# Side-chain substitutions in a minibinder against a DUF2147 protein

The binding site on this DUF2147 domain-containing protein from Bacteroidota poses a problem of mixed chemistry. A loop rich in isoleucine and leucine lies beside strands bearing lysine and arginine, so a binder must cover a hydrophobic surface while accommodating the charges next to it. Nothing here has been measured: both the structures and the effects on binding are computed.

Target sequence: MKKLVFFACILCLCTSFRYKADDSIVGTWINSKGQVHLQIYKQDNKYYGKIIWLQSPNQPNGMPKVDKNNPDHSLRTQPIIGLVILRDFTYRDEEWTSGRIYDPESGKVYRGIMKMPDDATLNMRGYIGISLLGRTETWKRVTK

Starting binder sequence: DSNEKPDFDFTPEQIDMLREFFEEREDMSEAEKLKALLEFLLENGDEDLLARFEKLYFRYYAQ

In silico complex, binder last:
Amino acid sequence: MKKLVFFACILCLCTSFRYKADDSIVGTWINSKGQVHLQIYKQDNKYYGKIIWLQSPNQPNGMPKVDKNNPDHSLRTQPIIGLVILRDFTYRDEEWTSGRIYDPESGKVYRGIMKMPDDATLNMRGYIGISLLGRTETWKRVTK
Amino acid sequence: DSNEKPDFDFTPEQIDMLREFFEEREDMSEAEKLKALLEFLLENGDEDLLARFEKLYFRYYAQ
């Protein structure tokens, strides 16, 4: 009886260590400069991220910042807040990969890989073609 | 603290060229893409881009 209870406790610990690895990225993140909050969410077994907050949300004229550098001229009036900039990421081999990152400052799209070295840290890498030709940005989880 | 952030300092024109180059080679492995890019840069005499790429490669993969 004691050995069986001991095994049950060990199994519970093992299952606790493995649960929800792919969903750990879900939540709200702030970039290293403290200028942007990004909400990462899961939809249809893929991961997305939208801008939900900006430190400086308005243009000098008082109007909200818009996606002014979008290559599609018809989209240039859409607000930055609410904009989905991470699309179609899938979880594989402890990474969120195969997705795309849109940079509204340049209007450019990059391939993306995201890694979480710990529960509070997100390394987001945007690249062209091969991962070597890229840049990694570090984001921190917002716990509120 | 020890996050690796390679210097991604290419001109907009170089970025556009790289996008088009890799878009045509989407099905290649990363090693094959790298080889194809190096051959392309050597053949076309783009010494500035090749020098920037070599520096990035050495920093990223060198012992």
């Amino acid at each position: 009886m004691k050995k069986l209870v001991f095994f049950a406790c060990i199994l519970c610990l093992c299952t606790s260590f493995r649960y929800k690895a792919d969903d750990s990225i879900v939540g709200t993140w702030i970039n290293s400069k403290g200028q942007v909050h990004l909400q990462i969410y899961k939809q249809d077994n893929k991961y997305y991220g939208k801008i939900i907050w900006l430190q400086s949300p308005n243009q000098p004229n008082g109007m909200p910042k818009v996606d002014k550098n979008n290559p599609d001229h018809s989209l240039r009036t859409q607000p930055i807040i609410g904009l989905v900039i991470l699309r179609d990421f899938t979880y594989r081999d402890e990474e969120w990969t195969s997705g795309r990152i849109y940079d509204p400052e340049s209007g450019k799209v990059y391939r993306g890989i995201m890694k979480m070295p710990d529960d509070a840290t997100l390394n987001m890498r945007g690249y062209i073609g091969i991962s070597l030709l890229g840049r990694t940005e570090t984001w921190k989880r917002v716990t509120k | 603290d020890s996050n690796e952030k390679p210097d991604f300092d290419f001109t907009p024109e170089q970025i556009d060229m790289l996008r088009e180059f890799f878009e045509e080679r989407e099905d290649m492995s990363e090693a094959e893409k790298l080889k194809a890019l190096l051959e392309f840069l050597l053949e076309n005499g783009d010494e500035d881009l090749l020098a920037r790429f070599e520096k990035l490669y050495f920093r990223y993969y060198a012992q």

The binder has 63 residues, and every residue numbered above 100 belongs to the target. In the starting model, an N-terminal loop and three helices gather around the target loop from I128 to L133, while helix 1 also reaches K108 and V109. Each mutant is made from, and compared with, the reference, meaning the best design at that point.

## F10L

F10L, in the binder's N-terminal loop, ranks higher than the starting design and becomes the reference. The phenylalanine rests against target L133, whereas the leucine only grazes I128, and a salt bridge between binder E26 and target R111 disappears. These contacts do not explain the predicted gain, although a smaller side chain may let the loop settle more easily.

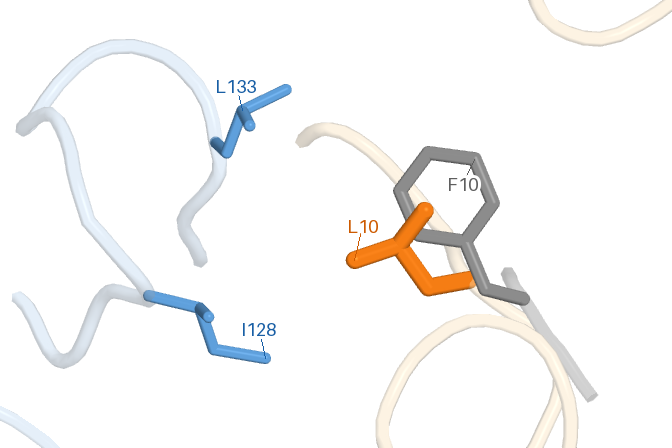
F10L beside target I128 and L133, with the old side chain in gray, the new one in orange and the target residues in blue. These views use one predicted model apiece and draw its polar contacts as dashes; the text follows the consensus of the predictions, so the two can differ.

## L37I

L37I, in helix 2, is predicted to be harmless but brings no advantage, so L37 stays. A faint contact with target L133 gives way to an equally faint one with I130. Neither isomer engages the target much, which may be why moving the branch point matters little.

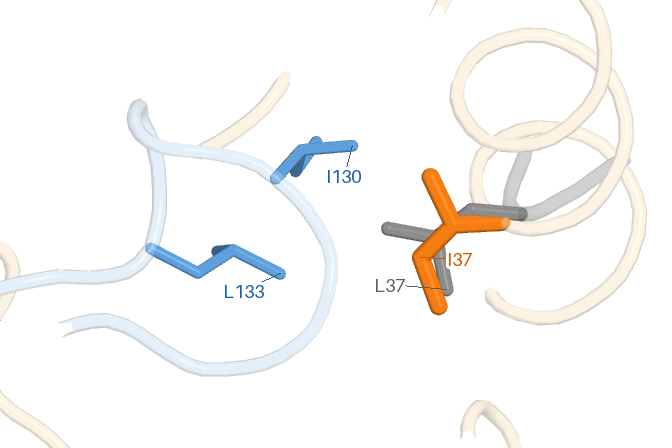
L37I with target I130 and L133.

## D7T

The loop substitution D7T produces a large predicted loss and is dropped. In the reference, the aspartate lies against target R135 and hydrogen-bonds to the backbone of T136. The mutant cannot be placed reliably on the target, so its contacts are unknown, but removing a negative charge beside an arginine is a plausible cost.

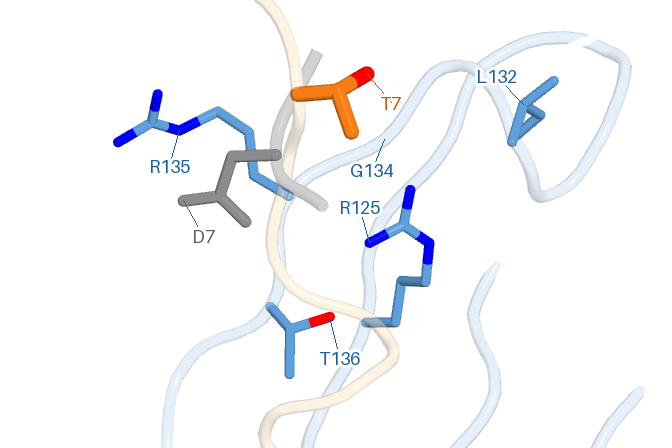
The D7T mutant overlaid on the reference pose, near target R125, R135 and T136.

## Y57W

With Y57W in helix 3, the ranking hardly moves and the reference stands. Both rings merely brush target L132, so the larger indole appears to find little extra surface to cover. A salt bridge forms between binder D7 and target R135, without a net predicted benefit.

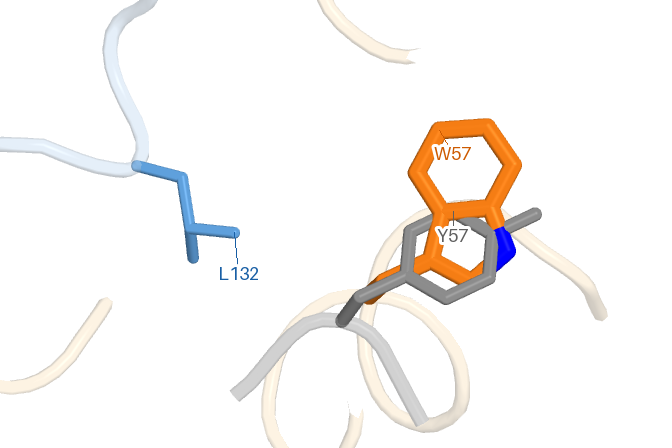
Y57W next to target L132.

## D9S

The D9S mutant is expected to be a weaker binder, and D9 is retained. Aspartate and serine at this loop position both make only marginal contact with target R135. Because opposite charges attract without close packing, the loss may be electrostatic.

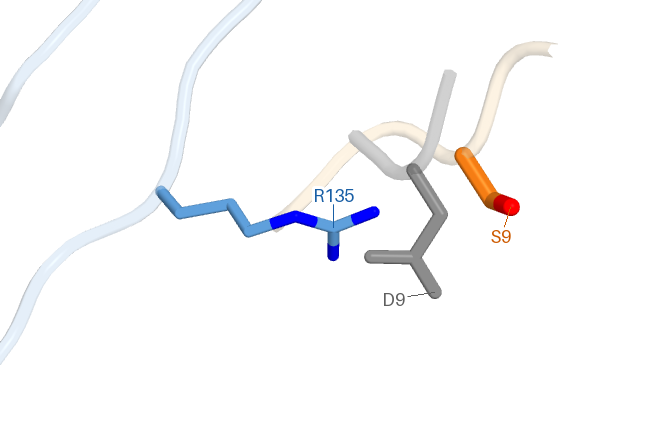
D9S next to target R135.

## D7S

D7S ranks far lower and is discarded. No reliable pose emerges to show what becomes of the aspartate's contacts with target R135 and T136. Unbranched serine fares as poorly as threonine, which points to the missing carboxylate as the shared problem.

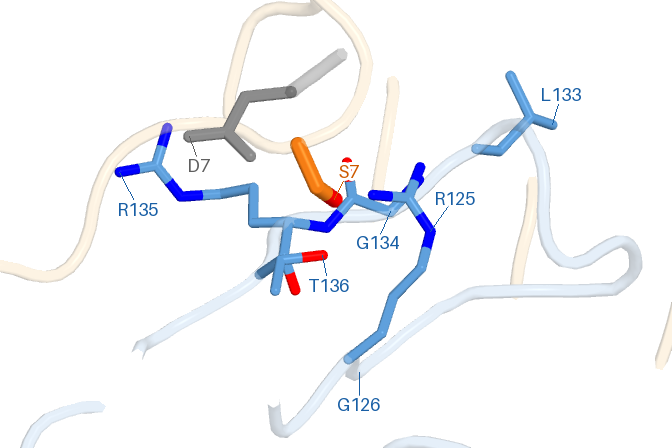
The D7S mutant overlaid on the reference pose, near target R125, G134, R135 and T136.

## Y60I

In helix 3, Y60I is predicted to be very harmful, so the tyrosine remains. Its ring lies against target L132, while the isoleucine mutant has no dependable placement. A shorter, β-branched side chain may be unable to reach the leucine or to cover it as a broad ring does.

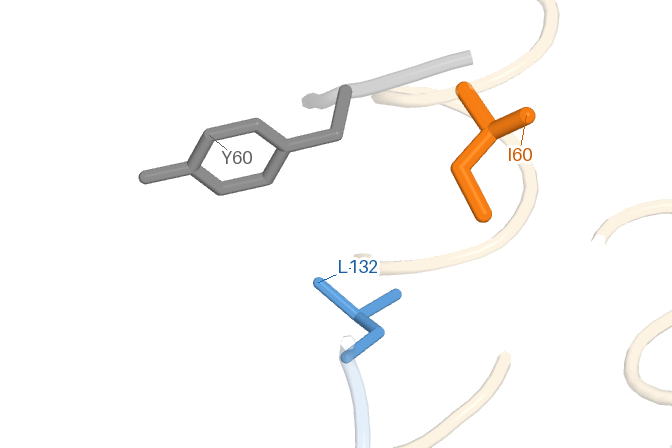
The Y60I mutant superimposed on the reference pose, with target L132.

## S2T

S2T ranks about level with the reference and is not adopted. Neither residue makes a lasting contact with the target, consistent with a mobile N-terminus where an added methyl group has little effect.

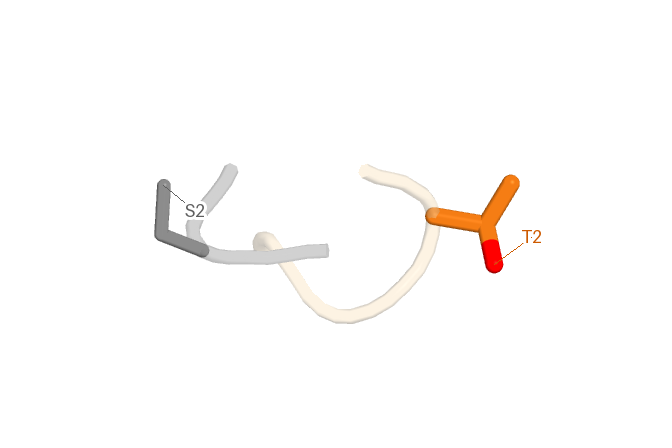
S2T with the earlier binder overlaid on the new pose and no target residue near enough to draw.

## S2E

Adding a charge through S2E is also predicted to be neutral, and S2 stays. Glutamate, like serine, finds no steady partner on the target. An acid this far along the tail apparently gains little from the site's basic residues.

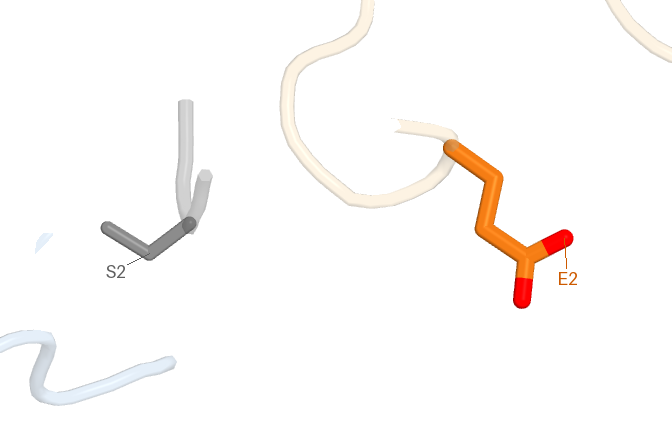
S2E with the earlier binder overlaid on the new pose, again with no target residue in range.

## F8L

The loop mutant F8L is predicted to bind much worse and is set aside. Leucine keeps both the packing against target L133 and the main-chain hydrogen bond to G134. Elsewhere, binder F53 loses its contact with target I130, and binder D7 gains a salt bridge to R125. The local contacts do not account for so large a loss, but the ring may fill space that keeps the surrounding interface aligned.

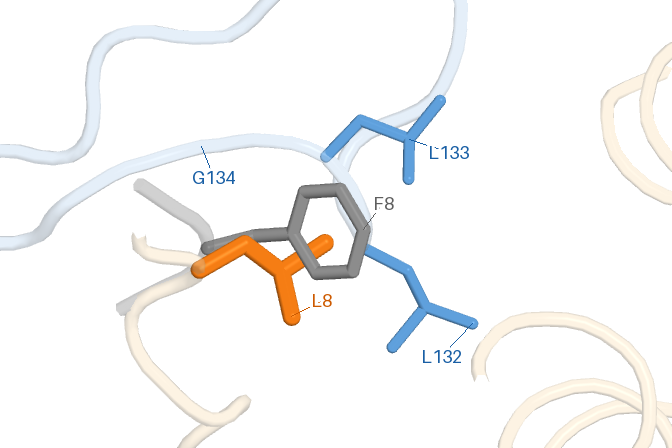
F8L with target L132, L133 and G134.

## I15F

A large predicted loss follows I15F in helix 1, leaving the reference unchanged. Isoleucine sits against target I128, and the phenylalanine mutant yields no trustworthy pose. Both side chains are hydrophobic, so the likely difficulty is shape: a rigid ring may not fit where the compact isoleucine does.

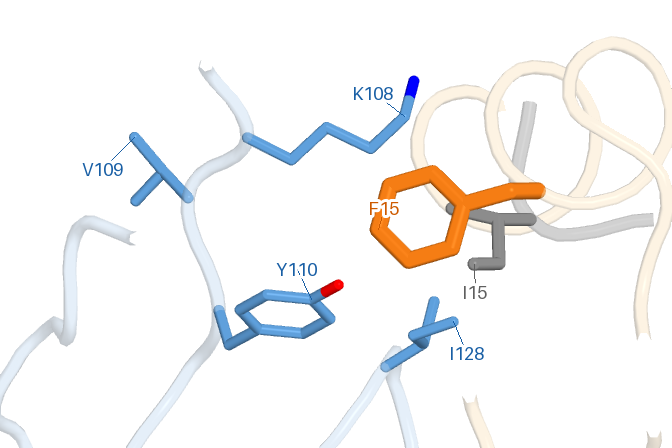
I15F with target K108, V109, Y110 and I128.

## L34A

L34A, in helix 2, is predicted to be helpful and joins F10L in the reference. Leucine packs against target I130, which alanine scarcely reaches. However, binder L18 now packs against target L133, and binder D7 forms a salt bridge with R135. Less bulk may let the binder seat better around the target loop. The salt bridge alone is a doubtful explanation, since it also appears in the neutral Y57W mutant.

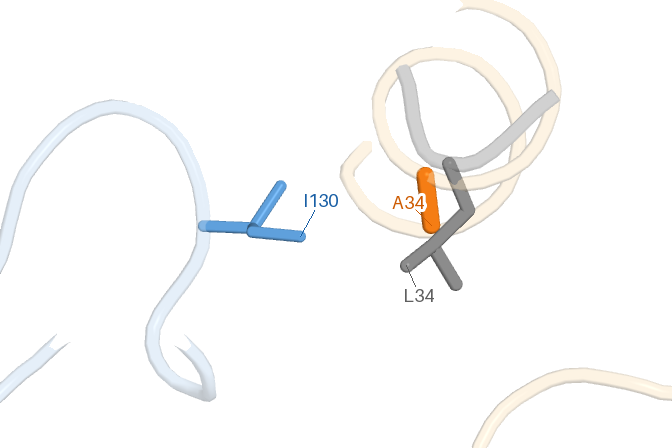
L34A beside target I130.

## D16E

Lengthening the helix 1 acid with D16E makes no appreciable difference to the ranking, and D16 is kept. Either residue forms a salt bridge with target K108, whose flexible side chain can presumably adapt. Binder R19 no longer lies close to the like charge of K108, yet no predicted gain results.

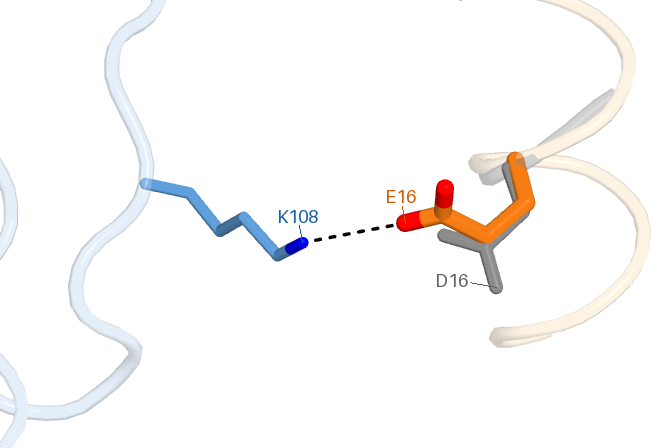
D16E beside target K108.

## D7T

Made in the reference that now carries A34, D7T ranks lower, though less severely than before, and is again dropped. Threonine still lies against target R135 but loses both the salt bridge to it and the hydrogen bond to the T136 backbone. This supports the inference that the aspartate contributes through polar interactions that packing cannot replace.

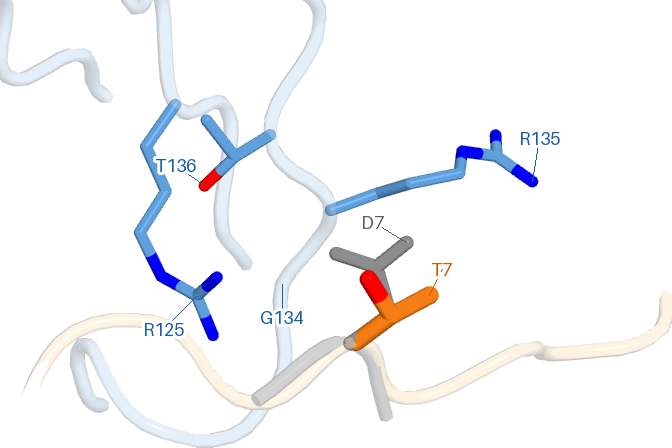
D7T with target R125, G134, R135 and T136.

## R19F

The helix 1 mutant R19F is expected to be a stronger binder and becomes the reference. Arginine contacts target K108 and I128 and hydrogen-bonds to the V109 backbone, but it holds a positive charge near the lysine. Phenylalanine gives up the hydrogen bond and spreads across K108, V109, Y110 and I128, while binder L18 gains contact with I128. Relief of repulsion may help, but D16E also separates these charges without benefit, so the broader packing probably matters.

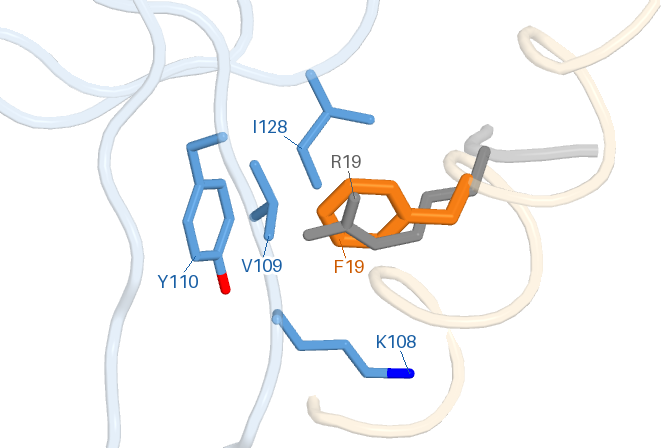
R19F with target K108, V109, Y110 and I128.

## I15M

I15M ranks far below the reference and is not carried forward. Methionine reaches beyond target I128 to Y110, G134 and R135, and the binder shifts. Binder F8 and D9 gain polar contacts with target R125, and binder L10 settles against I128. Meanwhile, binder K5 loses its packing against S131, P6 its hydrogen bond to R125, and D7 its packing against R135. Together with I15F, this suggests that a longer side chain at position 15 disturbs the fit, even when it touches more of the target.

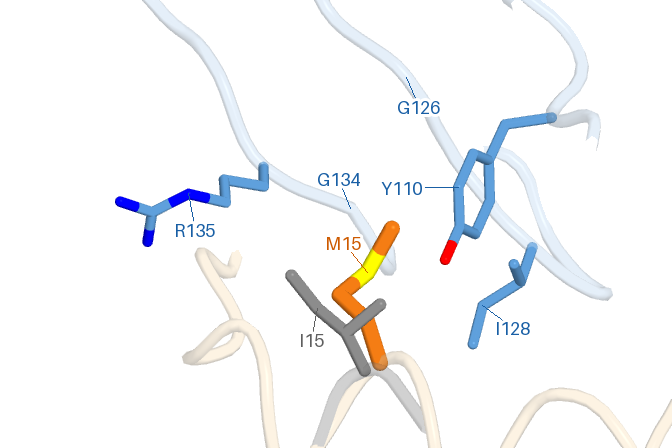
I15M with the earlier binder overlaid on the new pose, near target Y110, I128, G134 and R135.

## The final design and the preferences of the site

The best design carries F10L, L34A and R19F. It ranks far higher than the starting design, and its interface is modelled with confidence.

Final binder sequence: DSNEKPDFDLTPEQIDMLFEFFEEREDMSEAEKAKALLEFLLENGDEDLLARFEKLYFRYYAQ

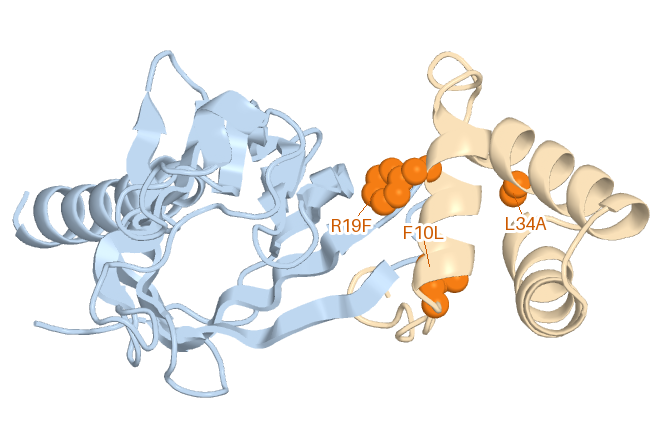
The final complex, with the target in pale blue, the binder in pale orange and the side chains that differ from the start as orange spheres.

The predictions favor a closely fitted hydrophobic surface around the target loop. Binder I15, L18 and F22 cover I128, while F8, L18, F22 and F53 surround L133, and Y60 and Y61 meet L132. Among the residues compared, aromatic rings are preferred at positions 8 and 60 and compact isoleucine at 15. Phenylalanine at 19 extends this surface to target V109 and Y110, whereas positions 10 and 34 do better with the smaller leucine and alanine.

Around this surface, the predictions favor acids that face the target's basic residues: aspartates at 7 and 9 near R135, and either aspartate or glutamate at 16 near K108. Binder K5 and E30 also hydrogen-bond to target S131, though no mutant probes their contribution. Positions 2, 37 and 57 tolerate the substitutions tried. The changes to avoid are removing the carboxylate at 7 or 9, replacing the ring at 8 or 60 with an aliphatic side chain, and lengthening the side chain at 15.